# Substitutions in a minibinder against a Bacillales post-transcriptional regulator

The target is a post-transcriptional regulator from Bacillales, or possibly one domain of it.

Target sequence: MAIEYEALFQKFLPALISKRNEFIMQGYKTVTVEDIWDVCVKKKWRKRNVQTLRPYEMVEDLFSLSTAQYMTYTQIKESKTSNWFSELNQDELQLLLHGNGSEEP

Starting binder: MREIRRYLRREIRRLESGEIRLRTAAEARAALDRAAEAYLYYVPTPDARAIVRILRRHVRAMRHAPDKNELVARLLKIMLAKMN

Computed backbone of the complex, before any changes:
């Protein structure tokens, strides 16, 4: 899928890897660089023009991202993913096998 | 500017090839410090100082990283990329 601000994503990839590795060491084994980038773009930089951020500002924001901020974002993403699956064939297949489809929103 | 970029690329290659072996947290910090001092000698700007400060804080946070060579090489790549 397309990465928002892909040129900037590539430029900051080493910093994103460093932050991912930090979270992995804290026990968040499934975190990806795309997750971290998405949190920054959609939460930290929501009200900013990302193209005008100075490089040190972006590095500071990337490295200051807390596990709490990441976890909050992950919970929201998982909630949306669950709603998406409840409308897809995977959830419908489970409903056929287990009867869950009668409660589809 | 070409000289500091060449120096950083060479240090990155030495770390990635294993020519330099960083076994302890103190060794990782010292390797970053040496590169940062060279970088700031050639790029004595407030932004460069801010980048170095951020990277020094990060290497201390990552004292338990299992591959310190990879860690420091990546931090040097961040330093190299932020010269623009």
């Amino acid at each position: 899928m397309a990465i928002e601000y892909e040129a900037l994503f590539q430029k900051f990839l080493p910093a994103l890897i460093s932050k991912r590795n930090e979270f992995i060491m804290q026990g968040y084994k499934t975190v990806t660089v795309e997750d971290i980038w998405d949190v920054c773009v959609k939460k930290k930089w929501r009200k900013r023009n990302v193209q005008t951020l100075r490089p040190y500002e972006m590095v500071e924001d990337l490295f200051s991202l807390s596990t709490a901020q990441y976890m909050t974002y992950t919970q929201i993403k998982e909630s949306k993913t669950s709603n998406w699956f409840s409308e897809l064939n995977q959830d419908e297949l489970q409903l056929l096998l287990h009867g869950n489809g009668s409660e589809e929103p | 500017m070409r000289e500091i970029r060449r120096y950083l690329r060479r240090e990155i290659r030495r770390l990635e090839s294993g020519e330099i072996r960083l076994r302890t947290a103190a060794e990782a910090r010292a390797a970053l410090d040496r590169a940062a001092e060279a970088y700031l000698y050639y790029v004595p700007t407030p932004d460069a100082r801010a980048i170095v400060r951020i990277l020094r804080r990060h290497v201390r946070a990552m004292r338990h990283a299992p591959d310190k060579n990879e860690l420091v090489a990546r931090l040097l790549k961040i330093m190299l990329a932020k010269m623009n």

All structures and effects on binding described here are computed predictions, not measurements.

1. Would changing the binder's Ile54 to Phe, in helix 3, be a gain or a loss for binding? Result: a large predicted loss. Isoleucine rests against the target's Val59, Glu60 and Phe63, whereas the phenylalanine variant has no reliable bound arrangement. Both side chains are hydrophobic, so the likely problem is fitting a bulky, rigid ring into this space.

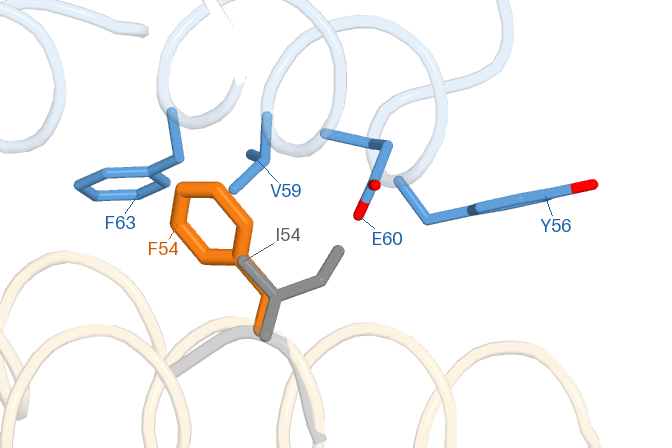
Ile54 to Phe, overlaid on the earlier design's pose, with the old side chain gray, the new one orange, and target Tyr56, Val59, Glu60 and Phe63 blue. Dashes in these pictures mark polar contacts in a single prediction; the text goes by what most predictions agree on, which may be fewer bonds.

2. Is the variant with Ile54 to Tyr a downgrade from the running best, which is still the starting design? Result: yes, a severe predicted downgrade. Again the binder cannot be placed on the target with confidence. Tyrosine adds a hydroxyl that could form hydrogen bonds, but it presumably has the same trouble with size as phenylalanine.

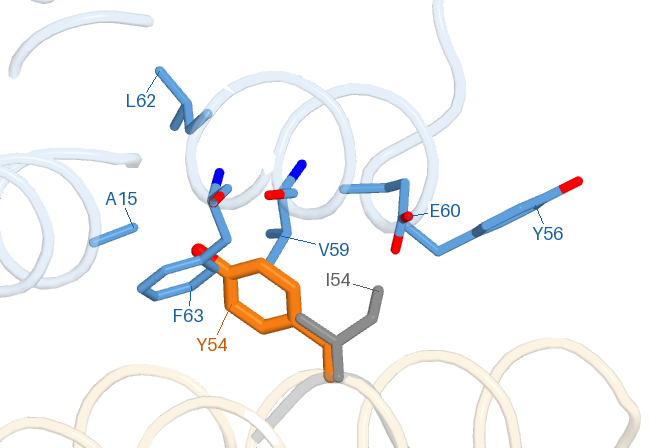
Ile54 to Tyr, overlaid on the earlier pose, among target residues including Val59, Glu60 and Phe63.

3. How should the binder with His58 to Thr, a turn further along helix 3, rank against the running best? Result: far below it in predicted binding. Histidine lies against the target's Ser18, Glu22 and Phe63, and with threonine no convincing complex emerges. A polar ring suits this mix of polar and aromatic neighbors, and threonine may be too short to span them.

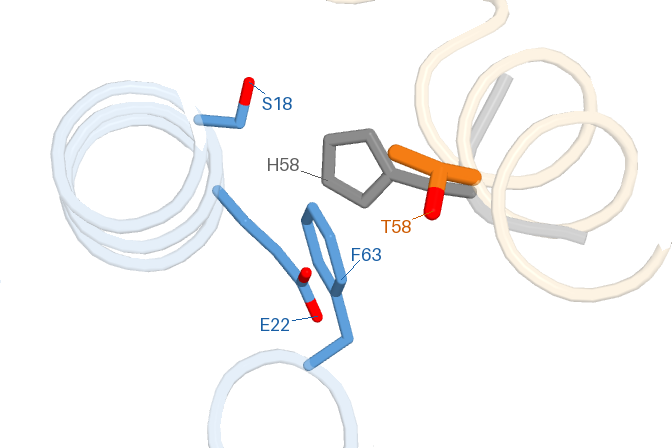
His58 to Thr, overlaid on the earlier pose, with target Ser18, Glu22 and Phe63.

4. Will Ala50 to Tyr, also in helix 3, let the binder engage the target more strongly? Result: no, it is expected to bind much less strongly. Alanine's methyl group sits against the target's Tyr56, while the variant's position on the target is uncertain. Aromatic rings can stack well, but there seems to be no room for a second one here.

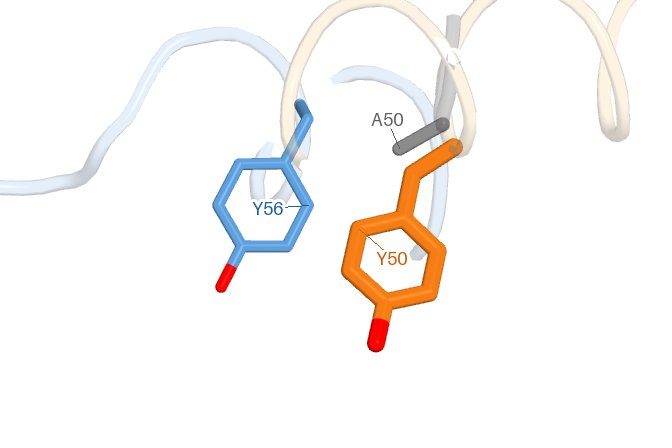
Ala50 to Tyr beside target Tyr56.

5. Does changing the binder's Ile54 to Ala hurt binding? Result: no, predicted binding is essentially unchanged. Where isoleucine packs against the target's Val59, Glu60 and Phe63, alanine only grazes Val59 and Phe63. This suggests that overfilling the site costs much more than underfilling it. The running best keeps isoleucine.

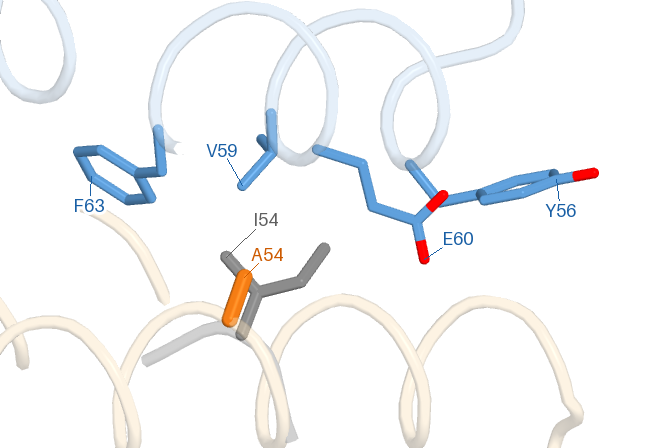
Ile54 to Ala with target Tyr56, Val59, Glu60 and Phe63.

6. Does the binder lose or gain affinity with Leu55 to Pro, in helix 3? Result: it loses a great deal of predicted affinity. Leucine only brushes the target's Phe63, so that contact hardly explains why the variant lacks a dependable pose. More likely proline, which has no backbone hydrogen to donate, distorts a helix that carries much of the interface.

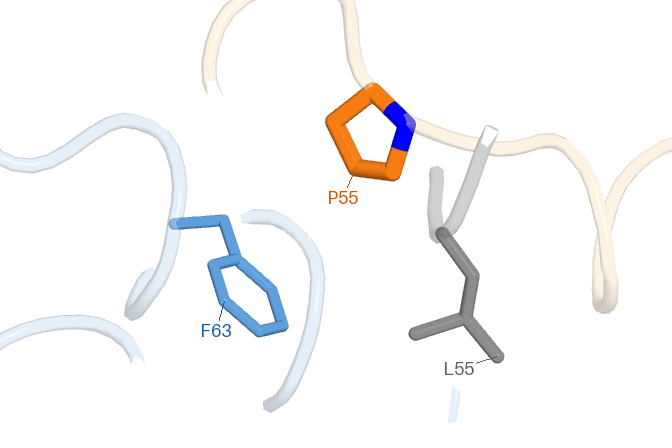
Leu55 to Pro, overlaid on the earlier pose, with target Phe63.

7. Would changing the binder's Ile54 to Arg be a gain or a loss? Result: a large loss in predicted binding. Arginine could in principle pair with the target's Glu60, but isoleucine's packing gives way to an unreliable complex. As with the two aromatic substitutions, size is a plausible cause, perhaps compounded by placing a charge beside the target's hydrophobic Val59 and Phe63.

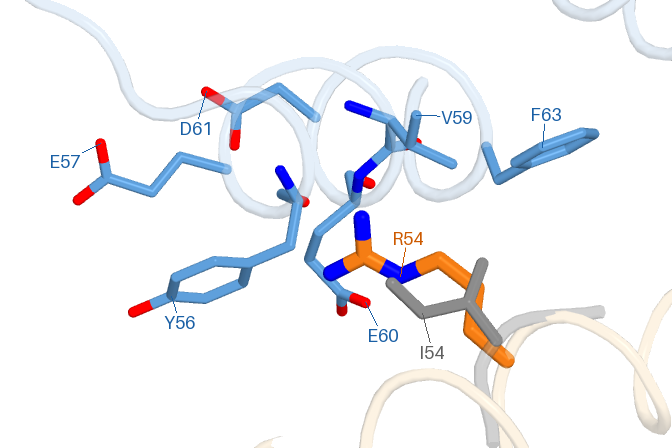
Ile54 to Arg, overlaid on the earlier pose, among target residues including Val59, Glu60 and Phe63.

8. Should Ala65 to Leu, in the binder's loop between helices 3 and 4, count as a downgrade? Result: no, it is predicted to be a lateral move. Leucine turns a glancing contact with the target's Met25 into real packing. Other contacts shift too: binder His58 now hydrogen-bonds to target Ser18, while binder Met62 leaves target Asn21. There is no clear net benefit, and alanine stays.

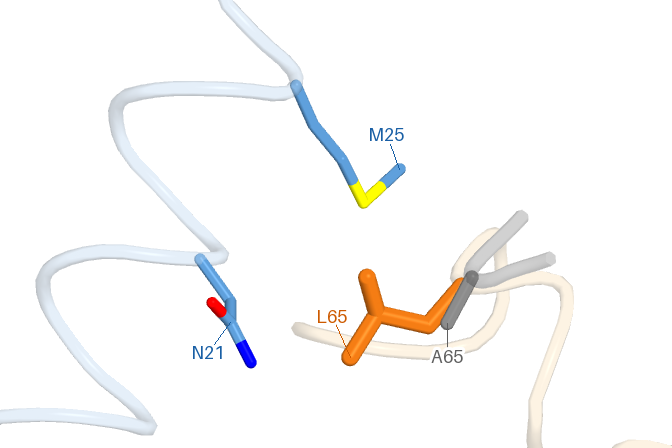
Ala65 to Leu with target Asn21 and Met25.

9. Where does Met62 to Lys, in the binder's helix 3, rank against the running best? Result: far below it in modelled binding. Methionine lies across the target's Asn21, Glu22 and Met25, but the lysine variant finds no trustworthy pose. A charge at the tip of a long side chain may be poorly accommodated here, even with a glutamate nearby.

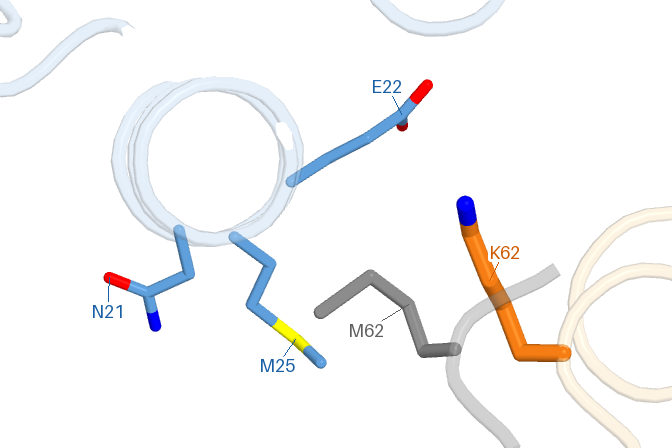
Met62 to Lys with target Asn21, Glu22 and Met25.

10. Will Arg57 to Asn, in helix 3, make the binder hold the target more strongly? Result: no, about as strongly in the prediction. Arginine makes only marginal contact with the target's Glu60, and asparagine has no consistent partner. Some packing is gained and lost elsewhere, but this position appears peripheral, and the substitution is not kept.

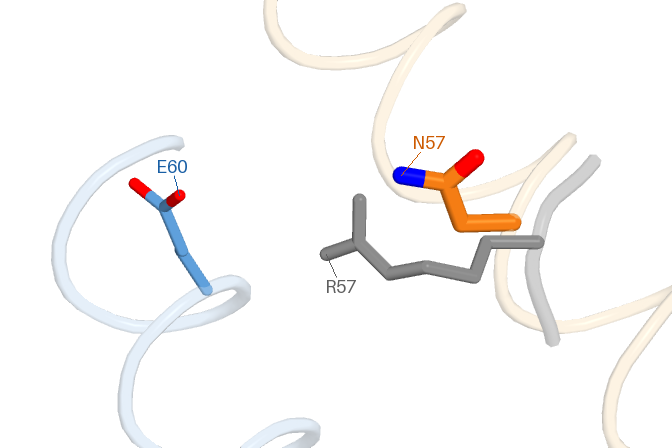
Arg57 to Asn with target Glu60.

11. Does Ala26 to Asp, in the binder's helix 2, hurt binding? Result: no, computed binding stays about the same. Neither side chain makes a lasting contact with the target, which probably explains why the added negative charge matters so little. The starting design remains the running best.

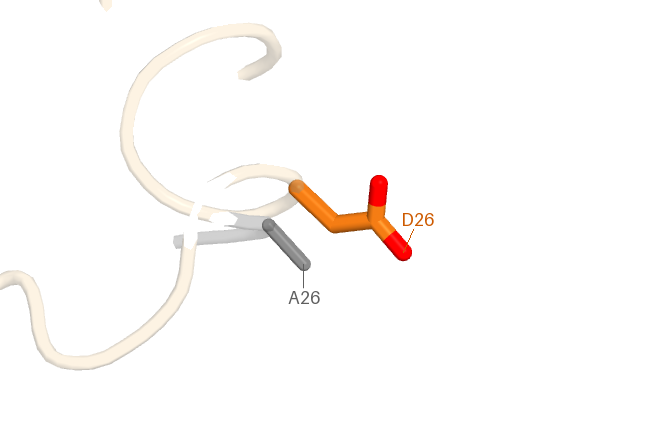
Ala26 to Asp, with no target residue close enough to be drawn.

12. Does the binder gain or lose affinity with Met62 to Asn? Result: it gains predicted affinity and becomes the running best. Asparagine gives up methionine's contacts with the target's Asn21 and Met25, but stays against Glu22 and hydrogen-bonds to it. A short, neutral amide may meet that carboxylate better than either methionine or lysine can. Changes elsewhere could also contribute: binder Ile54, Pro66 and Leu75 pick up packing against target Tyr56, Met25 and Phe63, respectively, although binder Arg74 loses its hydrogen bond to target Ser18.

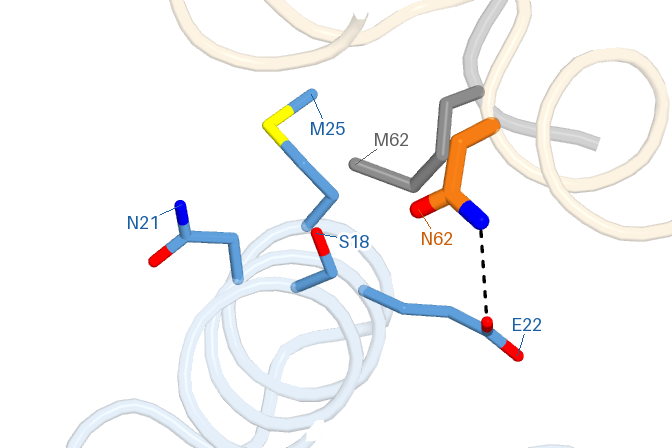
Met62 to Asn with target Ser18, Asn21, Glu22 and Met25.

13. Is Ile78 to His, in the binder's helix 4, a downgrade from this new running best? Result: yes, a major predicted downgrade. Isoleucine nestles against the target's Pro14, Ala15 and Phe63, and with histidine the binder's placement becomes doubtful. All three neighbors are nonpolar, so histidine's ring probably fits poorly and lacks hydrogen-bond partners.

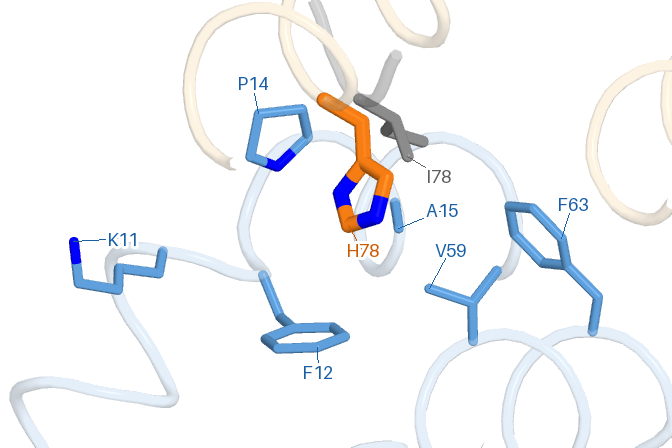
Ile78 to His among target residues including Pro14, Ala15, Val59 and Phe63.

14. How should Arg74 to Leu, also in the binder's helix 4, rank against the running best? Result: far above it in predicted binding, so it is carried forward with Asn62. Arginine touches the target's Pro14 and Ile17, and leucine keeps both contacts while adding Ser18. Binder Glu70 also gains a hydrogen bond to target Asn21, while binder His58 loses its packing against Ser18. The benefit could come from leucine's fit, or from removing a long, charged side chain from a largely nonpolar patch.

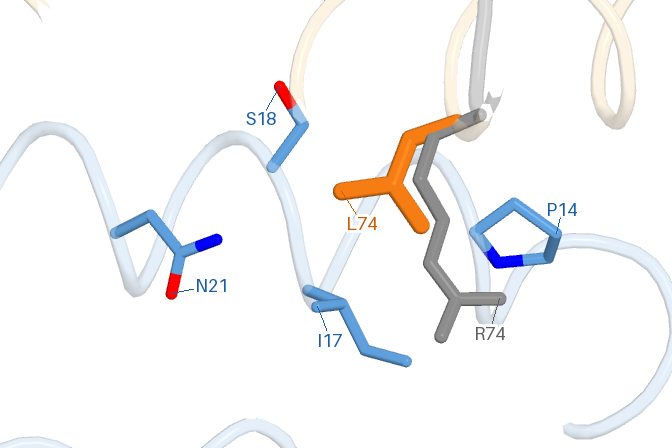
Arg74 to Leu with target Pro14, Ile17, Ser18 and Asn21.

15. Will Lys82 to Ala, near the end of helix 4, let the binder engage more strongly? Result: yes, it is predicted to bind more strongly, and Ala82 joins the running best. By this stage lysine only skims the target's Lys11 and Pro55. Alanine retains the faint Pro55 contact, and neighboring binder Ala81 now settles against target Phe12. Trimming the lysine may allow a closer approach or ease repulsion from target Lys11.

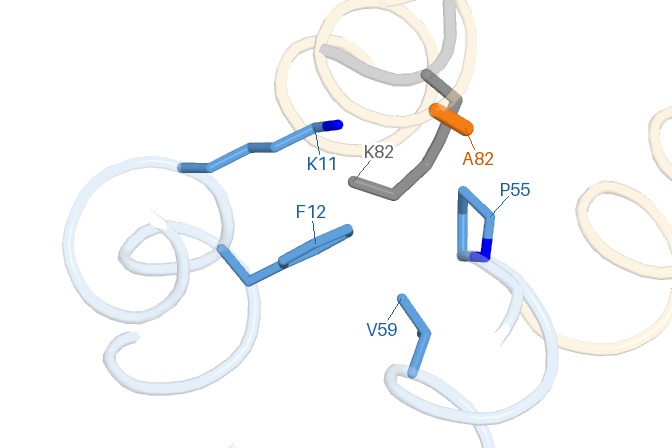
Lys82 to Ala with target Lys11, Phe12, Pro55 and Val59.

16. Does changing the binder's Leu74 to Gln hurt binding? Result: no, modelled binding is essentially unchanged, and leucine stays. Glutamine keeps the contacts with the target's Pro14 and Ile17 but drops Ser18. Since a polar, neutral residue does about as well, the earlier gain here probably owes more to losing arginine's charge or length than to leucine's hydrophobicity.

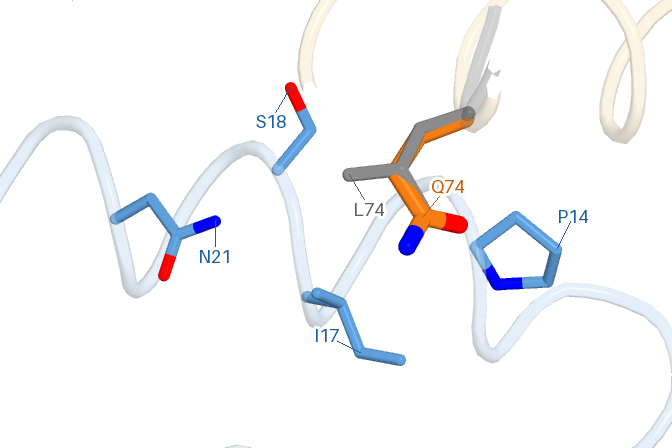
Leu74 to Gln with target Pro14, Ile17, Ser18 and Asn21.

17. Does the binder lose or gain affinity with Ala81 to Arg, in helix 4? Result: neither, according to the prediction, so alanine is retained. Alanine rests against the target's Lys11 and Phe12, whereas arginine lies along Lys11 and Pro14 and hydrogen-bonds to the backbone of Gln10. Binder Pro66 meanwhile loses its contact with target Met25. The new interactions seem only to offset those given up.

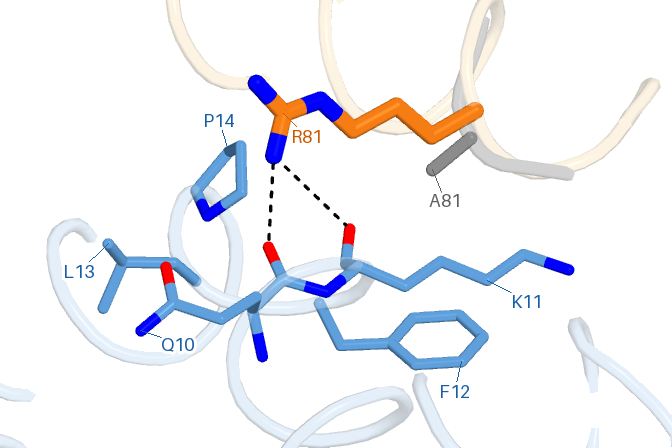
Ala81 to Arg with target Gln10, Lys11, Phe12, Leu13 and Pro14.

The best design overall combines Met62 to Asn, Arg74 to Leu and Lys82 to Ala. It has a confidently modelled interface and ranks far above the starting design in predicted binding.

Final binder: MREIRRYLRREIRRLESGEIRLRTAAEARAALDRAAEAYLYYVPTPDARAIVRILRRHVRANRHAPDKNELVALLLKIMLAAMN

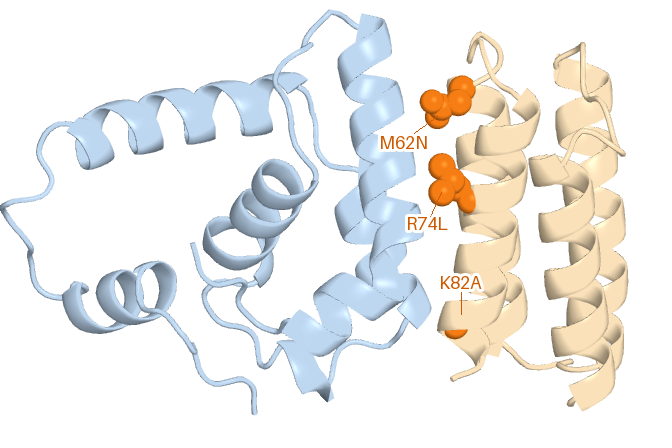
The whole final complex, with the target pale blue, the binder pale orange, and side chains that differ from the start as orange spheres.

For this target, the predictions favor an interface carried by binder helices 3 and 4. On helix 3, Asp47 forms a salt bridge with the target's Arg54, while Ala50, Ile51 and Ile54 cover the target's Tyr56, Val59, Glu60 and Phe63. Compact nonpolar side chains are preferred here: position 54 accepts isoleucine or alanine, but aromatics or arginine there, tyrosine at 50 and proline at 55 are all best avoided. Further along, the favored residues are polar. Binder His58 hydrogen-bonds to target Ser18 and binder Asn62 to target Glu22, and threonine at 58 and lysine at 62 are poor replacements.

On helix 4, the predictions favor hydrophobic Ile78 over histidine against the target's Pro14, Ala15, Val59 and Phe63. They prefer an uncharged leucine or glutamine at binder position 74, facing target Pro14 and Ile17, and a small alanine at 82. The substitutions tried at binder positions 26, 57, 65 and 81 make little difference. Long, positively charged side chains are tolerated at 57 and 81, but the predictions favor keeping them out of positions 54, 62, 74 and 82.